# Changes to a minibinder against an MmcQ/YjbR family protein

The target is an MmcQ/YjbR family DNA-binding protein.

Target sequence: MASAESFTRIAIALPDTVSAPHFDRTAFRVKRIFATLAGDGLSANIKFELDEQEFKCQLAPDLFQAIDNGWGRQGWTTMWLAPATDEDVQAALRMAHGHALGPAKKKR

Starting binder, the first parent: PEEESAAEDDLRMFRLWKRLKRELRAAAAAAGEDDDEEGFNEAVMTRLREAFREKFRGYYAARASQ

Computed backbone of the complex, before any changes:
Amino acid sequence: MASAESFTRIAIALPDTVSAPHFDRTAFRVKRIFATLAGDGLSANIKFELDEQEFKCQLAPDLFQAIDNGWGRQGWTTMWLAPATDEDVQAALRMAHGHALGPAKKKR
Amino acid sequence: PEEESAAEDDLRMFRLWKRLKRELRAAAAAAGEDDDEEGFNEAVMTRLREAFREKFRGYYAARASQ
């Protein structure tokens, strides 16, 4: 079972990743923010590429849900931590982190 | 190192998922059955779960017991 603490530990272990407070959330970034953790510790928002978002939401619909607005259309996806394993968190964060290291993706 | 392996497995599943979507969509179009997106997605996921059965065994068992 993943938690706010295990999510944070996994995130900051990624290369060049820092955390910073963002209102009542914690943001994780390298050059760009790729994840945020909700203040209540129950969920996180993670930025995937659109194909990755579709894949995660189909694979594990109870874990991952695209945000139903413009942020979701850019790849922002809610991940619920209680039903997730640390392995789930690690895979998701490494996927999002890899995109945040490079230059921003082209707009479409 | 185990973190990298988990991410590699996830990437492998994602790549297969993409390929299966493309192949099954093409086959459905050739058969004239290109209307049912939900049935199509279910077929893709079934194939994906079979290909990665060992990885999914623990994941689905844990979720099924909830």

Nothing here is measured in a lab: the structures and the effect of every change are computational predictions.

## Ala6→Ile + Lys21→Pro + Tyr60→Leu

In the binder, Lys21 forms a salt bridge with target Glu54, Ala6 grazes target Glu87 and Ala91, and Tyr60 just reaches target Leu59. The combination is predicted to be very harmful, and the variant cannot be placed reliably on the target. Proline is a likely culprit, since it lacks the backbone hydrogen that helps hold a helix together, but its effect is not isolated.

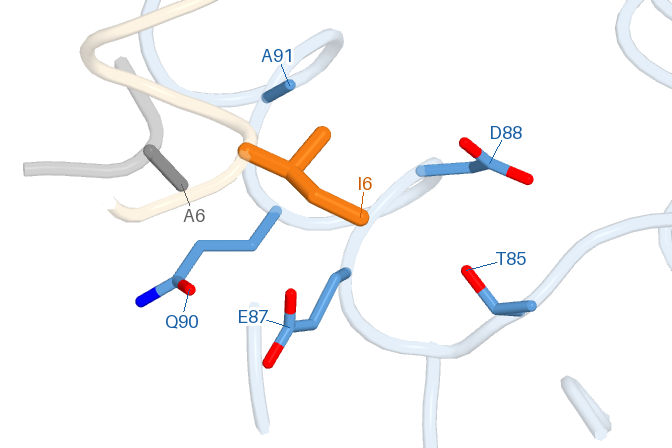
Ala6→Ile near target Glu87 and Ala91, with the old side chain gray, the new one orange and target residues blue. Each close-up shows one of several predicted models, with close polar atoms joined by dashes; some don't hold up in repeat predictions, and the text doesn't count them.

## Phe52→Val + Gly58→Asp

Both residues sit in the binder's second helix, without lasting target contact. This pair is predicted to be helpful, and the variant becomes the parent. Val52 now rests against target Leu59, as does binder Arg49, while Asp58 stays off the interface. The smaller hydrophobic side chain may let the helix settle around Leu59, though Asp58 could also contribute.

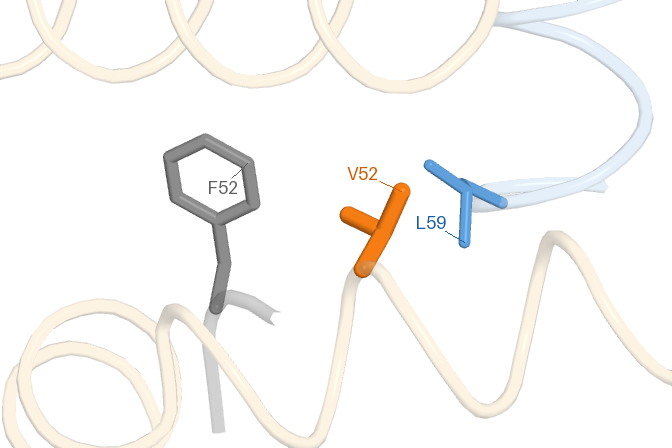
Phe52→Val beside target Leu59, with the old binder superimposed on the new pose.

## Asp10→Ser + Glu50→Gln

Asp10, in the binder's first helix, forms a salt bridge with target Lys56 and leans on target Ala91; Glu50 has no stable partner on the target. The changes are predicted to be harmful, so the parent stays. Ser10 holds Lys56 through a hydrogen bond alone, and Gln50 adds no contact. A neutral hydroxyl is probably a poor substitute for a carboxylate opposite lysine.

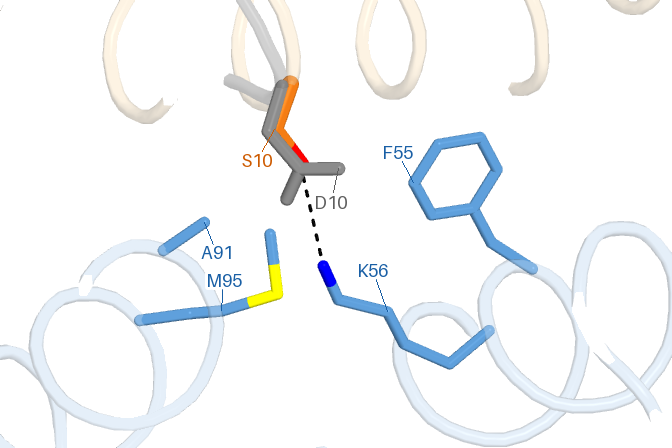
Asp10→Ser with target Lys56 and Ala91.

## Phe14→Met + Trp17→Leu

These two aromatics project from the binder's first helix. Phe14 contacts target Asp51, Glu52, Phe55 and Met95, while Trp17 covers target Glu54, Phe55, Gln58 and Leu59 and hydrogen-bonds to Glu54. Replacing both is predicted to be severely harmful. No dependable complex emerges, plausibly because the smaller side chains cannot match the rings' broad surfaces, and leucine's cannot donate a hydrogen bond.

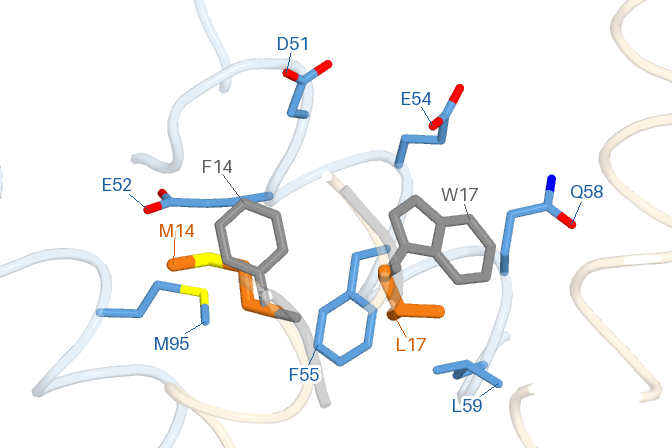
Phe14→Met + Trp17→Leu overlaid on the parent's pose, near target Glu52, Glu54, Phe55 and Gln58.

## Ala7→Glu + Arg49→Phe

Binder Ala7 lies against target Ala91 and Arg94. Arg49 spans target Gln58 and Leu59, with a hydrogen bond to the former. The predicted effect is very harmful, leaving the binding arrangement uncertain. Glutamate may be too large for alanine's place despite the positive charge nearby, and a phenyl ring cannot reproduce arginine's hydrogen bond.

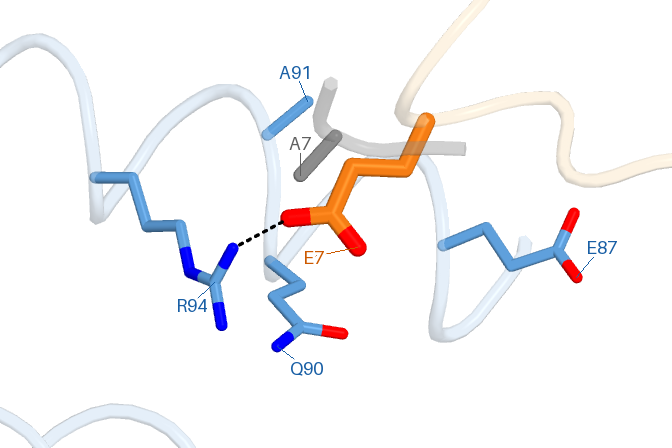
Ala7→Glu facing target Ala91 and Arg94.

## Phe14→Lys + Arg63→Gln

In the parent, Phe14 sits against target Phe55 and Met95 and the acids Asp51 and Glu52, and Arg63 forms a salt bridge with target Asp88. These changes are predicted to be strongly harmful, with no trustworthy placement of the binder. Putting a charge against hydrophobic side chains probably costs more than the acids repay, and glutamine gives up the ion pair.

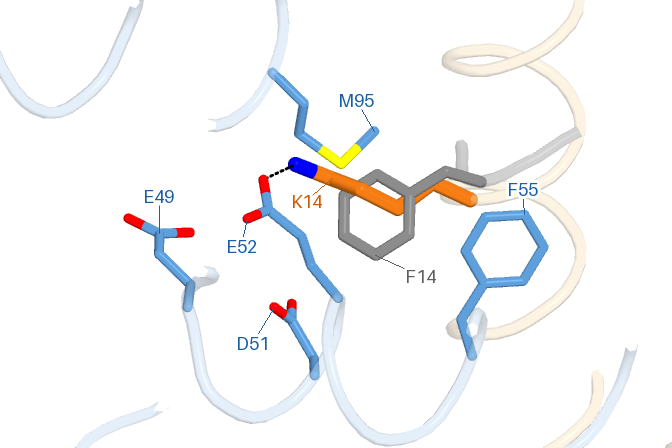
Phe14→Lys among target Asp51, Glu52, Phe55 and Met95.

## Ala7→Gln + Arg49→Tyr + Val52→Tyr

Binder Ala7 touches target Ala91 and Arg94, while Arg49 and Val52 share target Leu59, and Arg49 also hydrogen-bonds to target Gln58. Together the changes are predicted to be very harmful.

The binder shifts. Gln7 hydrogen-bonds to Arg94 but leaves Ala91, Tyr49 only brushes Leu59, and Tyr52 loses contact. Binder Trp17 swaps its hydrogen bond from target Glu54 to Gln58 and comes off Leu59; binder Asn41 also bonds to Gln58, and binder Met45 leaves Glu54. The added bulk seems to disrupt packing that new hydrogen bonds cannot replace.

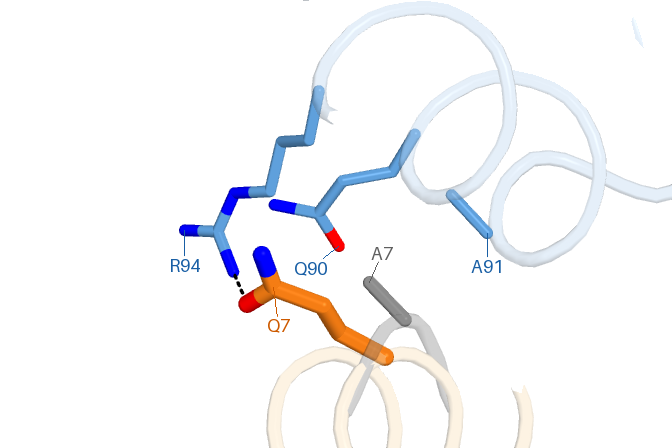
Ala7→Gln next to target Gln90, Ala91 and Arg94.

## Glu8→Asp + Phe14→Met

Binder Glu8 makes no persistent target contact, whereas Phe14 meets target Asp51, Glu52, Phe55 and Met95. The pair is predicted to be highly harmful. Met14 keeps all those neighbors except Asp51, and salt bridges appear from Asp8 to target Arg94 and from binder Lys21 to Asp51. These apparently do not make up for losing the rigid, flat ring.

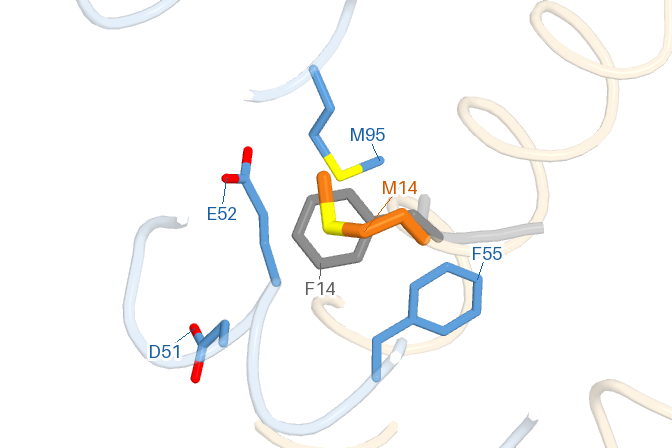
Phe14→Met with target Asp51, Glu52, Phe55 and Met95.

## Asp10→Ser + Ala43→Glu

The parent's Asp10 pairs with target Lys56 and touches target Ala91; Ala43, in the second helix, is off the interface. A harmful effect is predicted. Ser10 again keeps only a hydrogen bond to Lys56, Glu43 finds no partner, and binder Arg49 slips off target Leu59. With two setbacks sharing Ser10, the missing salt bridge becomes the likelier explanation.

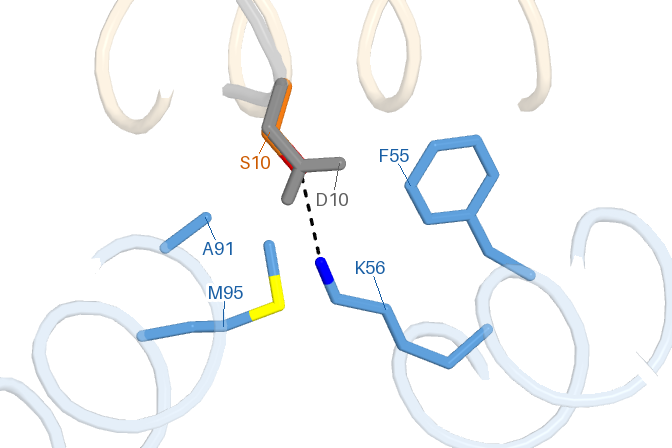
Asp10→Ser near target Phe55, Lys56 and Ala91.

## Asp10→Leu + Arg53→His + Tyr59→Trp

Binder Asp10 supplies the charge opposite target Lys56, Arg53 lies along target Leu59, and Tyr59 skims target Asp88. This set is predicted to be severely harmful and yields no convincing bound structure. Leucine would leave Lys56 without its acidic partner, which fits the serine results, although either change in the second helix may add to the damage.

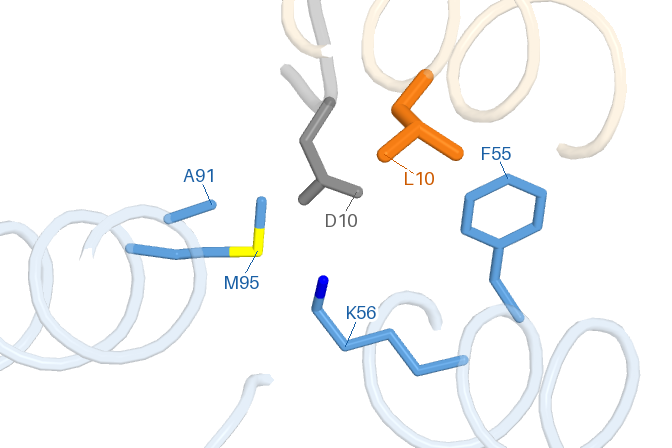
Asp10→Leu opposite target Phe55, Lys56 and Ala91.

## Phe14→Tyr + Arg63→Ala

Binder Phe14 occupies the patch around target Phe55 and Met95, and Arg63 pairs with target Asp88. The changes are predicted to be harmful. Tyr14 retains the ring's contacts, but Ala63 loses the salt bridge, and binder Trp17 no longer hydrogen-bonds to target Glu54. The cost could come from the lost ion pair, from accommodating tyrosine's hydroxyl, or both.

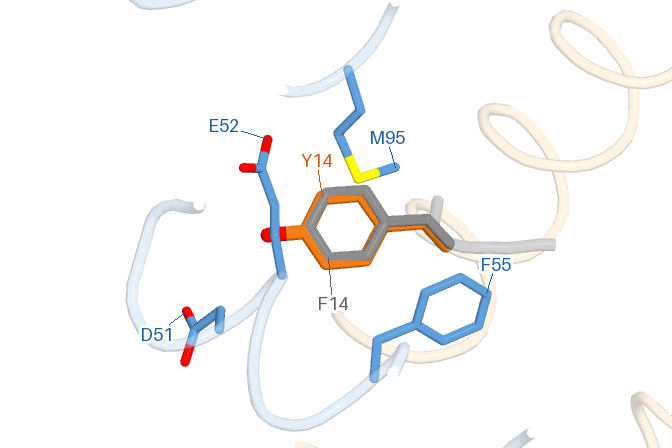
Phe14→Tyr against target Asp51, Glu52, Phe55 and Met95.

## Glu2→Pro + Glu3→Asp + Lys55→Gln

Glu2 and Glu3 lie in the binder's opening loop and Lys55 in its second helix, none in sustained contact with the target. The three changes are predicted to be helpful and are carried forward.

Pro2 nestles against target Ile10, Asp86, Glu87 and Gln90, Asp3 lightly meets the last two, and Gln55 remains unengaged. Proline's compact ring suits a position just ahead of a helix and plausibly extends the interface. Removing a negative charge near the target's acids may also help, but no change is tested alone.

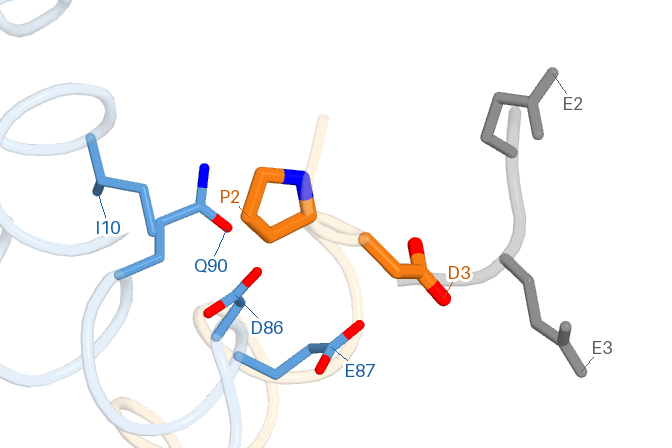
Glu2→Pro + Glu3→Asp by target Ile10, Asp86, Glu87 and Gln90, with the old binder superimposed on the new pose.

## Ala6→Leu + Asp10→Glu + Val52→Ala

In the new parent, Ala6 touches target Glu87, Asp10 engages target Lys56 and Ala91, and Val52 meets target Leu59. The predicted effect is very harmful.

Leu6 still touches Glu87. Glu10 keeps the salt bridge but rests on target Phe55 instead of Ala91, and Ala52 falls short of Leu59. Binder Pro2, Ala7 and Phe14 lose target Ile10, Ala91 and Met95, respectively. Side-chain size therefore seems to matter even when charge is preserved.

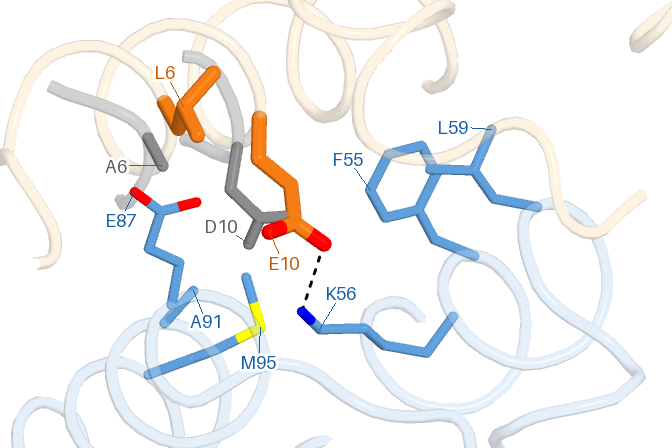
Asp10→Glu + Ala6→Leu with target Phe55, Lys56, Glu87 and Ala91.

## Ala7→Gly + Phe14→Thr

The methyl group of binder Ala7 sits by target Ala91 and Arg94, and the Phe14 ring by target Phe55, Met95 and the adjacent acids. Shrinking both is predicted to be strongly harmful, and the binder finds no well-defined position. Both changes remove nonpolar surface, and both new residues favor helices less, so packing and folding may suffer together.

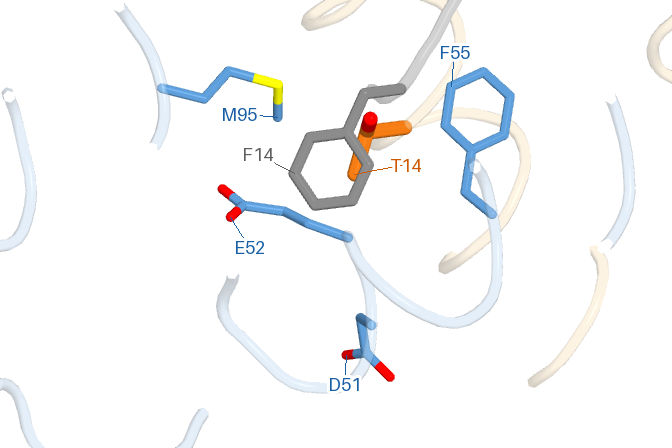
Phe14→Thr beside target Asp51, Glu52, Phe55 and Met95.

## Glu4→Thr + Arg53→Leu + Arg63→Met

Binder Glu4 and Arg63 form salt bridges with target Arg94 and Asp88, respectively. Arg53 lies on target Leu59 and hydrogen-bonds to its backbone. Removing these charges is predicted to be very harmful. Leu53 preserves only the packing, both salt bridges vanish, and binder Pro2 loses target Ile10 and Gln90. The polar links probably help secure the edges of the interface.

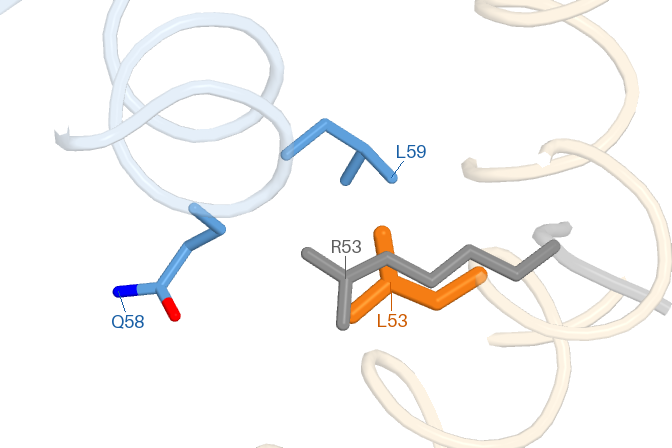
Arg53→Leu near target Gln58 and Leu59.

## Lys18→Arg + Lys21→Glu

On the binder's first helix, Lys18 grazes target Asp51, while Lys21 lies against target Glu54 in a salt bridge. The pair is predicted to be helpful, making this variant the parent. Arg18 still only grazes Asp51, and Glu21 puts a negative charge close to Glu54, which would normally be unfavorable. The contacts do not explain the gain.

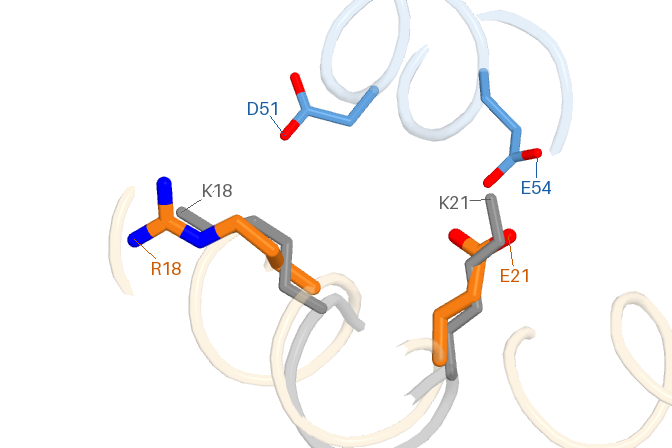
Lys21→Glu + Lys18→Arg facing target Asp51 and Glu54.

## Leu16→Glu + Leu20→Thr + Tyr60→Phe

Neither Leu16 nor Leu20 of the binder consistently touches the target, and Tyr60 has only marginal contact with target Leu59. The changes are predicted to be severely harmful, with no reliable complex to inspect. The leucines may support packing between the binder's own helices, which polar replacements could weaken, though an effect of Phe60 cannot be excluded.

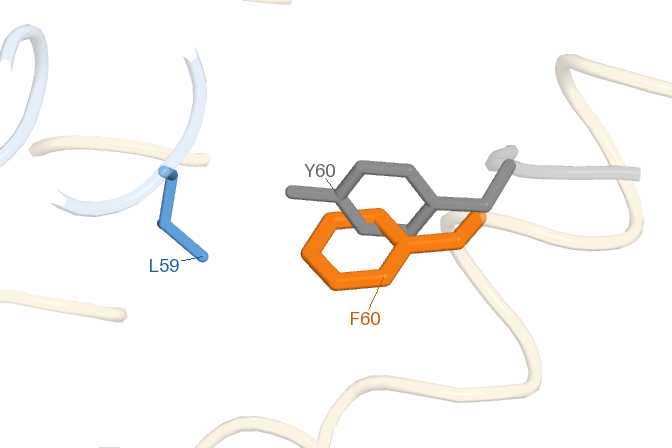
Tyr60→Phe near target Leu59, with the variant overlaid on the parent's pose.

## Asp3→Gly + Phe14→Met

Binder Asp3 brushes target Glu87 and Gln90, and Phe14 contacts target Asp51, Glu52, Phe55 and Met95. This pair is predicted to be highly harmful. Gly3 loses its light contacts, yet Met14 keeps the same neighbors and binder Arg18 gains a salt bridge to Asp51. Contacts alone say little here, but every Met14 variant fares badly, suggesting that aromatic shape matters. Glycine may also loosen the loop.

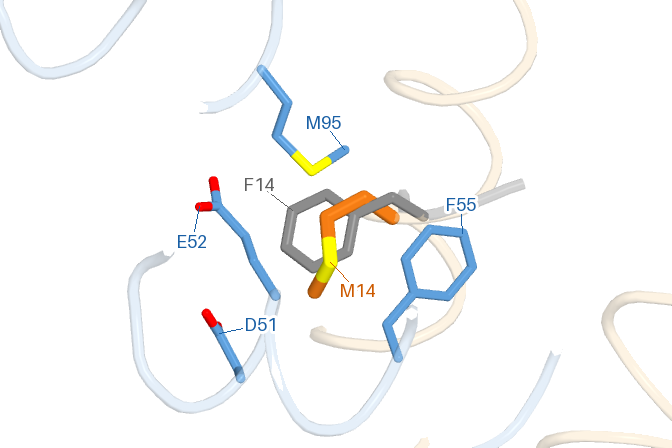
Phe14→Met amid target Asp51, Glu52, Phe55 and Met95.

## The final design

The best design carries Glu2→Pro + Glu3→Asp + Lys18→Arg + Lys21→Glu + Phe52→Val + Lys55→Gln + Gly58→Asp. It is predicted to be far better than the starting binder, with a confidently modelled interface.

Final sequence: PPDESAAEDDLRMFRLWRRLERELRAAAAAAGEDDDEEGFNEAVMTRLREAVREQFRDYYAARASQ

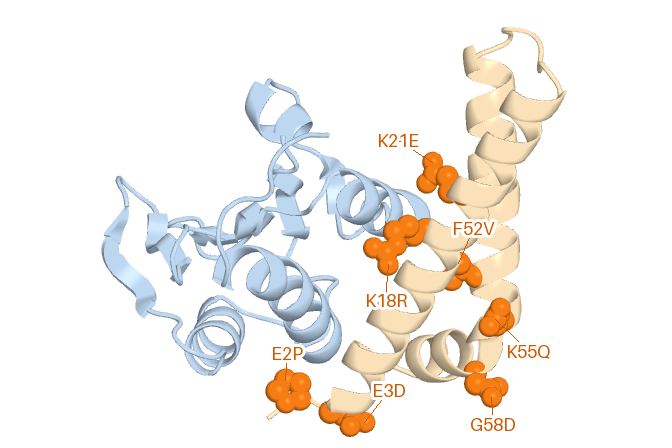
The final complex, with the target pale blue, the binder pale orange and side chains that differ from the start as orange spheres.

## What this target wants from a binder

The predictions favor a first helix that sets large hydrophobic side chains around target Phe55: Met13, Phe14, which also reaches target Met95, and Trp17, which hydrogen-bonds to target Glu54. On the same face, they favor a short acid, Asp10, opposite target Lys56 and a small Ala7 against target Ala91 and Arg94. Ahead of the helix, Pro2 extends the interface toward target Ile10 and Gln90.

On the second helix, the preferred arrangement surrounds target Leu59 with a medium-sized Val52 and the long side chains of Arg49 and Arg53. Arg49 also hydrogen-bonds to target Gln58, and Arg63 pairs with target Asp88. Not every salt bridge is needed, as the one from binder position 21 proves dispensable in the model.

Because the changes come in groups, preferences at single positions remain inferences. The predictions argue against nonaromatic residues at binder position 14, loss of the acid at 10, extra bulk at 7 or 52, and replacing the arginines at 49, 53 and 63. They also caution against proline within a helix and against polar substitutes for binder Leu16 and Leu20, even though these leucines lie outside the interface.